# Mutating a minibinder against porcine AWN

A tyrosine sits on a β-strand of the pig carbohydrate-binding protein AWN, where both helices of a 64-residue minibinder meet it. Around it lie nonpolar side chains, proline-rich loops and a few charges.

Target sequence: AWNRRSRSCGGVLRDPPGKIFNSDGPQKDCVWTIKVKPHFHVVLAIPPLNLSCGKEYVELLDGPPGSEIIGKICGGISLVFRSSSNIATIKYLRTSGQRASPFHIYYYADPEGPLQFPYFDRQTIIATEKNIP

Starting binder: GNPYKLDPSSPEYREAQEAFAKIYIEHIEKLEELYESGDEEEYDKLYKEFRERLRKAKEKYFGQ

Predicted structure:
Amino acid sequence: AWNRRSRSCGGVLRDPPGKIFNSDGPQKDCVWTIKVKPHFHVVLAIPPLNLSCGKEYVELLDGPPGSEIIGKICGGISLVFRSSSNIATIKYLRTSGQRASPFHIYYYADPEGPLQFPYFDRQTIIATEKNIP
Amino acid sequence: GNPYKLDPSSPEYREAQEAFAKIYIEHIEKLEELYESGDEEEYDKLYKEFRERLRKAKEKYFGQ
């Protein structure tokens, strides 16, 4: 079984690799910030999500909270993203009254250098359609 | 241009995204299982396998 800390609505996570879990609860928004050692990058691997598009979504940020949003996702294919720094943020947002869909997202600390993950253009991470508030 | 950039509208791009995501996900799942078991030799084997899978995928989709 996974650590109960990773099942909280949000938090700062410093022990890659791991998973964040989303589940229904009293809070509408959850924010997870993943911080790895300097000279490493965060890799987020996202299985196909099945959220209620238009009513809930995930935002991916390249850095701490307040950083550039690089993707908004409610469904689609599996995605993988590598942060430009040692920090990435995952935000889950939903409208009032919307029951939160369960999901998990994986994170890993990827070293600099020759094992570098190929660049995927961030503009193609955005889920294709749907009502994004 | 960028030797690691695929056309986002192409089937190859979608296949690459799925492949790399699967490699990371499966690796992390195996590490989670070993965390509970604590087998050091198995950690080394998993890491070698993970790196080999990444190398093969990079070659397949990007020509290294």
């Amino acid at each position: 079984a996974w650590n109960r800390r990773s099942r909280s609505c949000g938090g700062v996570l410093r022990d890659p690799p791991g998973k964040i879990f989303n589940s229904d609860g009293p809070q509408k928004d959850c924010v997870w910030t993943i911080k790895v050692k300097p000279h490493f990058h965060v890799v987020l691997a996202i299985p196909p999500l099945n959220l209620s598009c238009g009513k809930e979504y995930v935002e991916l940020l390249d850095g701490p909270p307040g950083s550039e949003i690089i993707g908004k996702i409610c469904g689609g294919i599996s995605l993988v993203f590598r942060s430009s720094s040692n920090i990435a943020t995952i935000k889950y947002l939903r409208t009032s009254g919307q029951r939160a869909s369960p999901f998990h997202i994986y994170y890993y600390a990827d070293p600099e250098g020759p094992l570098q993950f190929p660049y995927f253009d961030r503009q193609t991470i955005i889920a294709t359609e749907k009502n994004i508030p | 241009g960028n030797p690691y950039k695929l056309d986002p509208s192409s089937p190859e791009y979608r296949e690459a995204q799925e492949a790399f995501a699967k490699i990371y996900i499966e690796h992390i799942e195996k590490l989670e299982e070993l965390y509970e078991s604590g087998d050091e030799e198995e950690y080394d084997k998993l890491y070698k396998e993970f790196r080999e899978r990444l190398r093969k995928a990079k070659e397949k989709y990007f020509g290294q």

That tyrosine is the target's Tyr108, initially touched by binder residues Tyr24, His27, Ile28 and Phe50. Each mutant below is built on and compared with the reference, the best design so far. All structures and changes in binding are predictions, and none has been measured.

## 1. F50L and K58Y

With F50L and K58Y, both in helix 2, computed binding goes up. The binder's Phe50 rests on target Tyr108, whereas Leu50 has no lasting contact. Binder Lys58 only grazes target Leu115 and Gln116, but Tyr58 lies against target Phe117 and Pro118.

Aromatic rings pair well with phenylalanine and proline, which may explain the gain. However, the binder also shifts, and neither mutation is tested alone. This mutant becomes the reference.

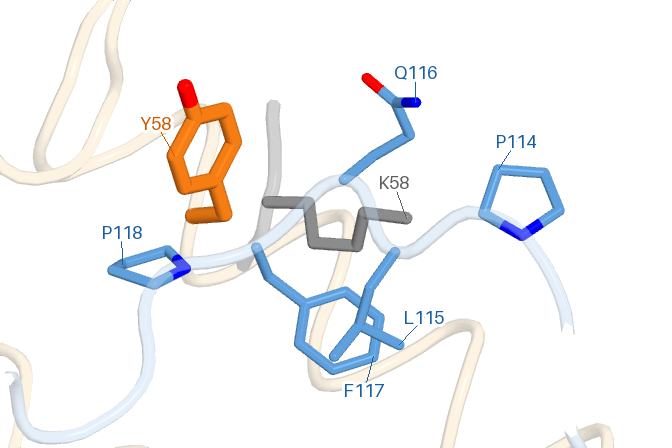
K58Y, with the old side chain in gray, the new one in orange, and target residues Pro114 to Pro118 in blue. Each close-up shows one of several predicted models, with close polar atoms joined by dashes; the discussion ignores those that don't recur across predictions.

## 2. Y4M and Y47R

Y4M and Y47R together send computed binding down. In the binder's opening loop, Tyr4 touches target Phe117, Pro118 and Tyr119 and hydrogen-bonds to the Tyr119 backbone. Met4 lacks that bond and meets target Tyr119, Phe120 and Gln123.

In helix 2, Tyr47 hydrogen-bonds to target Asp110 and leans on Pro111, while Arg47 merely brushes target Tyr108. Either lost bond could matter, as could an accompanying shift of the binder. Neither mutation is kept.

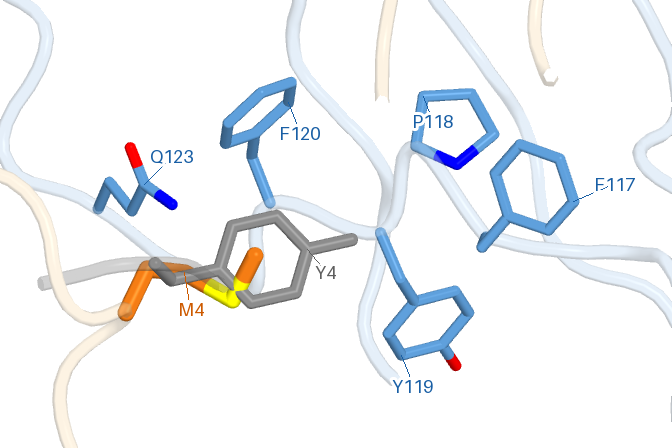
Y4M beside target Phe117, Pro118, Tyr119, Phe120 and Gln123.

## 3. Y58F

Y58F leaves computed binding about level. Without its hydroxyl, the binder's ring still sits on target Pro118, though it loses Phe117. This suggests that both the hydroxyl and the Phe117 contact are dispensable. The reference keeps Tyr58.

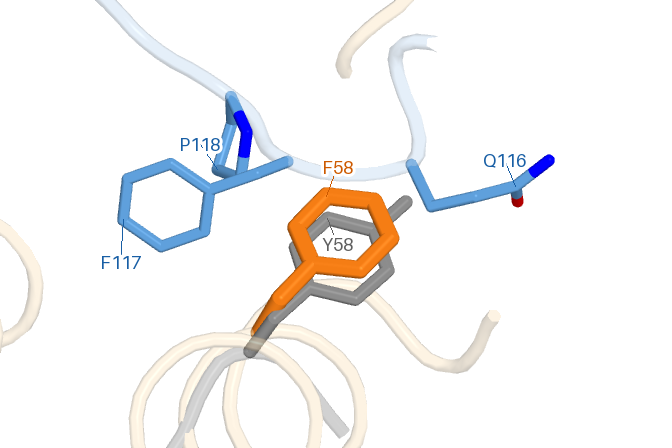
Y58F beside target Gln116, Phe117 and Pro118.

## 4. E32K and Y35K

When helix 1 takes E32K and Y35K, computed binding goes up. Binder Glu32 forms a salt bridge with target Lys19, and Lys32 replaces it with a close pair of positive charges. Binder Tyr35 hydrogen-bonds to target Asp15, a contact Lys35 gives up. Both positions continue to touch target Pro17.

Losing these polar interactions would ordinarily look costly, so the contacts do not explain the gain. Both lysines enter the reference.

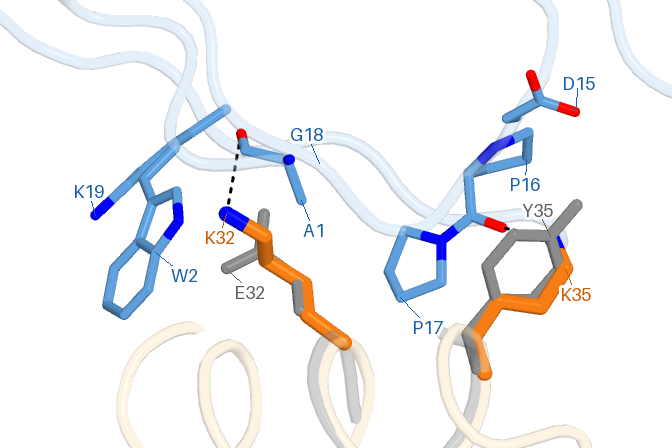
E32K and Y35K near target Trp2 and the stretch from Asp15 to Lys19.

## 5. K32E

The reversal K32E brings computed binding down. Binder Glu32 recovers its salt bridge with target Lys19 but lacks the contact Lys32 makes with Pro17. Elsewhere, binder Lys35 leaves target Pro17, and binder Tyr47 loses its hydrogen bond to target Asp110.

This single mutation shows that lysine is preferred at position 32 in this background. Perhaps laying its hydrocarbon stem on proline is worth more than a salt bridge, which must compete with water. Lys32 stays.

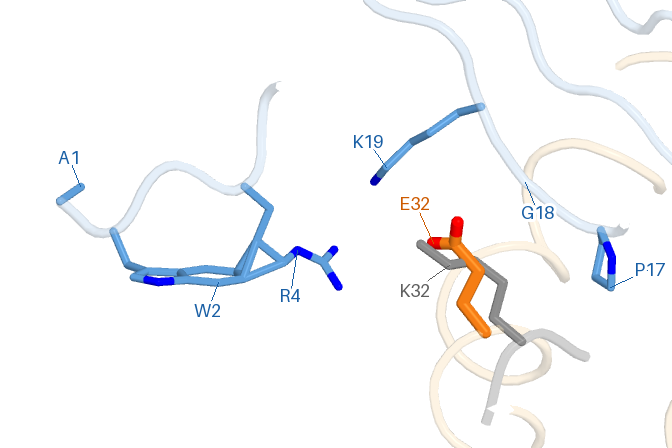
K32E near target Trp2, Arg4, Pro17, Gly18 and Lys19.

## 6. N2W and E18Y

This mutant carries N2W and E18Y, and its computed binding goes down. In the binder's loop, Asn2 has no stable partner, while Trp2 spreads over target Leu115 to Pro118 and hydrogen-bonds to the Leu115 backbone. In helix 1, Glu18 hardly reaches target Ser78, while Tyr18 presses on Ser78 and Pro48.

Meanwhile, a salt bridge between binder Arg51 and target Asp110 disappears. That loss may contribute, but the cause is unclear: added contact does not guarantee a better design. The reference is unchanged.

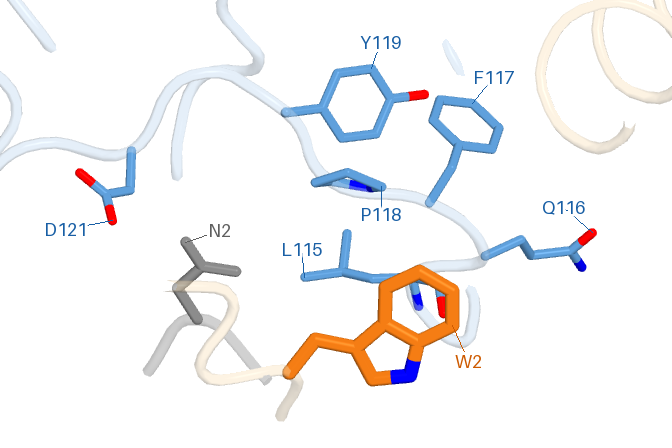
N2W beside target Leu115 to Tyr119 and Asp121.

## 7. A21V and Y47R

Pairing A21V with Y47R makes little difference to computed binding. In helix 1, Ala21 only skims the target, whereas Val21 nestles against target Ile46, Ser78, Leu79 and Val80. Binder Arg47 keeps Tyr47's contact with target Pro111 but trades the Asp110 hydrogen bond for bonds to target Tyr108 and the Ala109 backbone.

The mutations could each be neutral or could cancel, and this mutant alone cannot say which. It is set aside.

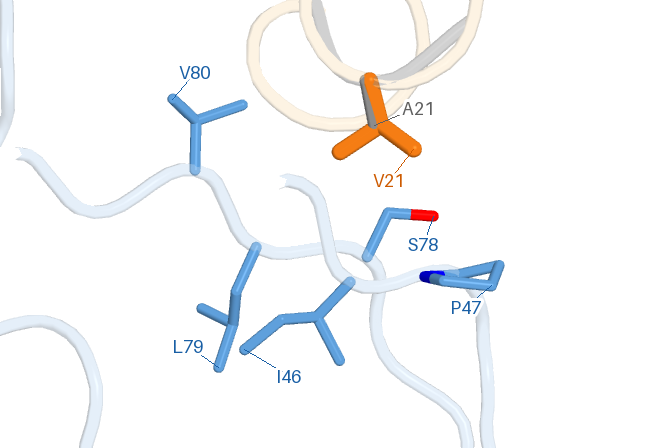
A21V among target Ile46, Pro47, Ser78, Leu79 and Val80.

## 8. Y13L and E36M

After Y13L and E36M in helix 1, computed binding falls. Binder Tyr13 touches target Thr124, but the shorter Leu13 finds no regular partner. Position 36 has none as either glutamate or methionine. Removing the ring is a plausible cause, though an indirect effect of Met36 cannot be excluded. Both mutations are dropped.

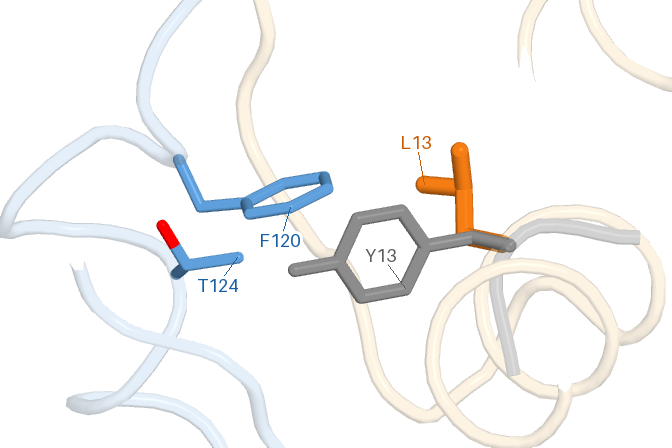
Y13L near target Phe120 and Thr124.

## 9. I25M and Y43V

With I25M and Y43V, computed binding goes down sharply. In helix 1, Met25 retains Ile25's contacts with target Pro47 and Tyr106 and adds Ala45. In helix 2, Tyr43 rests on target Pro17, a contact Val43 loses. Binder Gln17 also loses its hydrogen bond to the backbone of target Val80.

Uncovering Pro17 may be costly, and flexible methionine may seat helix 1 less firmly than isoleucine. The two effects cannot be separated here, and the reference stands.

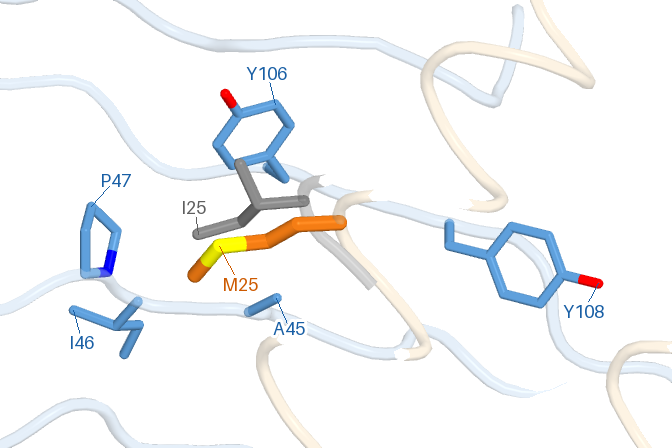
I25M beside target Ala45, Ile46, Pro47, Tyr106 and Tyr108.

## 10. A21V

On its own, A21V nudges computed binding up slightly. Where binder Ala21 makes only glancing contact, Val21 fits against target Ile46, Pro47, Ser78 and Leu79. Binder Gln17 also gains contact with target Ser78.

The extra methyl groups probably fill a small, mostly nonpolar gap. In hindsight, Y47R may have offset this modest benefit in mutant 7. Val21 joins the reference.

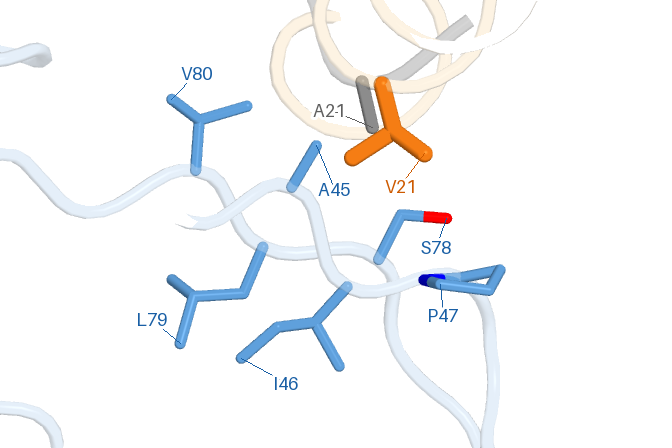
A21V between target Ala45 to Pro47 and Ser78 to Val80.

## 11. F20Y

F20Y, in helix 1, leaves computed binding essentially unchanged. Binder Phe20 touches target Phe120, while Tyr20 meets target Val80, Phe117 and Pro118. Binder Tyr58 loses target Phe117 at the same time, so contacts seem to be redistributed without net gain. Phe20 is retained.

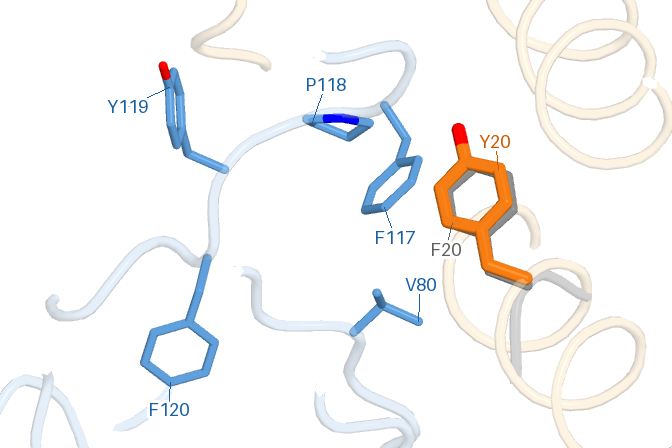
F20Y near target Val80 and Phe117 to Phe120.

## 12. L54F

With L54F in helix 2, computed binding holds roughly steady. Binder Leu54 scarcely touches target Phe117, while Phe54 lies against both Phe117 and Pro118. Again binder Tyr58 loses target Phe117, suggesting that neighboring rings compete for the same surface. The reference keeps Leu54.

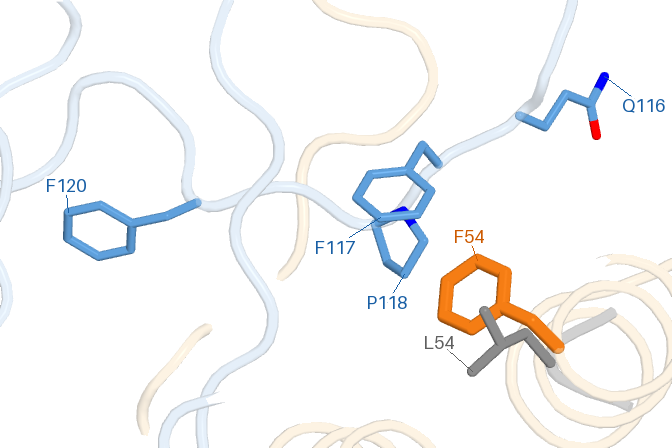
L54F beside target Gln116, Phe117, Pro118 and Phe120.

## 13. Y24F

Y24F takes computed binding down. In helix 1, Phe24 touches target Val43, Ala45, Val80 and Tyr108 just as Tyr24 does, and its backbone still hydrogen-bonds to Tyr108. The binder shifts, however, and its Tyr58 leaves target Phe117.

The hydroxyl appears to matter, perhaps by helping to position the binder, though the local contacts do not show how. Tyr24 stays.

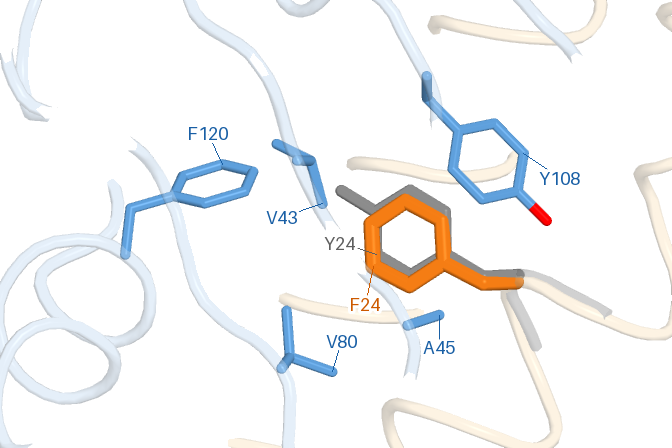
Y24F among target Val43, Ala45, Val80, Tyr108 and Phe120.

## 14. F20Q

F20Q has no clear effect on computed binding. Binder Gln20 touches target Phe117 where Phe20 touches Phe120, and binder Gln17 loses its hydrogen bond to the backbone of target Val80. Since phenylalanine, tyrosine and glutamine fare alike, position 20 apparently does not need a ring. The mutation is not adopted.

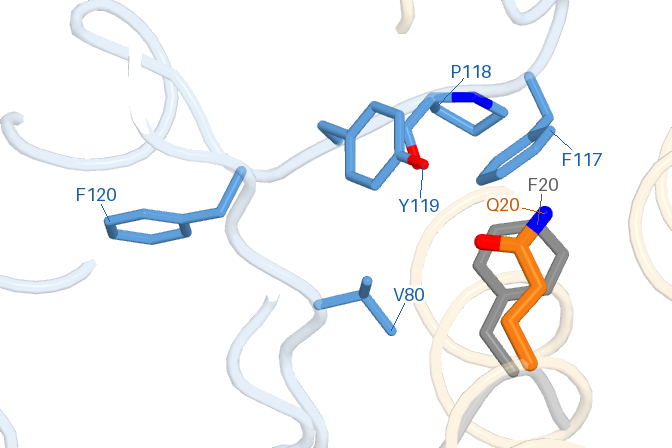
F20Q near target Val80 and Phe117 to Phe120.

## What AWN wants from a binder

The best design is mutant 10, which carries A21V, E32K, Y35K, F50L and K58Y. Its computed binding is far above that of the start, and its interface is predicted with confidence.

Final binder: GNPYKLDPSSPEYREAQEAFVKIYIEHIEKLKELKESGDEEEYDKLYKELRERLRKAYEKYFGQ

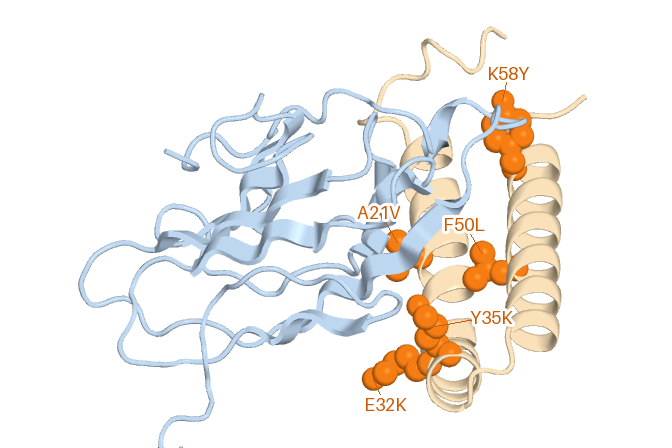
The final complex, with the target in pale blue, the binder in pale orange and side chains that differ from the start as orange spheres.

The predictions favor a largely nonpolar helix face across the target's strands. Binder Tyr24, Ile25, Ile28 and Leu31 cover the area around target Tyr106 and Tyr108, with a salt bridge from binder Glu29 to target Lys19 alongside. Single mutations support tyrosine over phenylalanine at binder position 24, lysine over glutamate at 32 and, slightly, valine over alanine at 21.

Around this core, the favored design covers the target's prolines: binder Lys32, Lys35 and Tyr43 meet Pro17, Tyr47 meets Pro111 while bonding to target Asp110, and Tyr58 meets Pro118. Support for binder positions 35, 43 and 47 comes only from paired mutations. Phenylalanine serves about as well at 58, and position 20 tolerates both substitutions tried.

The predictions argue against mutants that shrink binder Tyr13 or Tyr43, and against restoring a salt bridge at 32 on charge alone. They also give no reason to add large rings at binder positions 2, 18 or 54 simply to touch more of the target.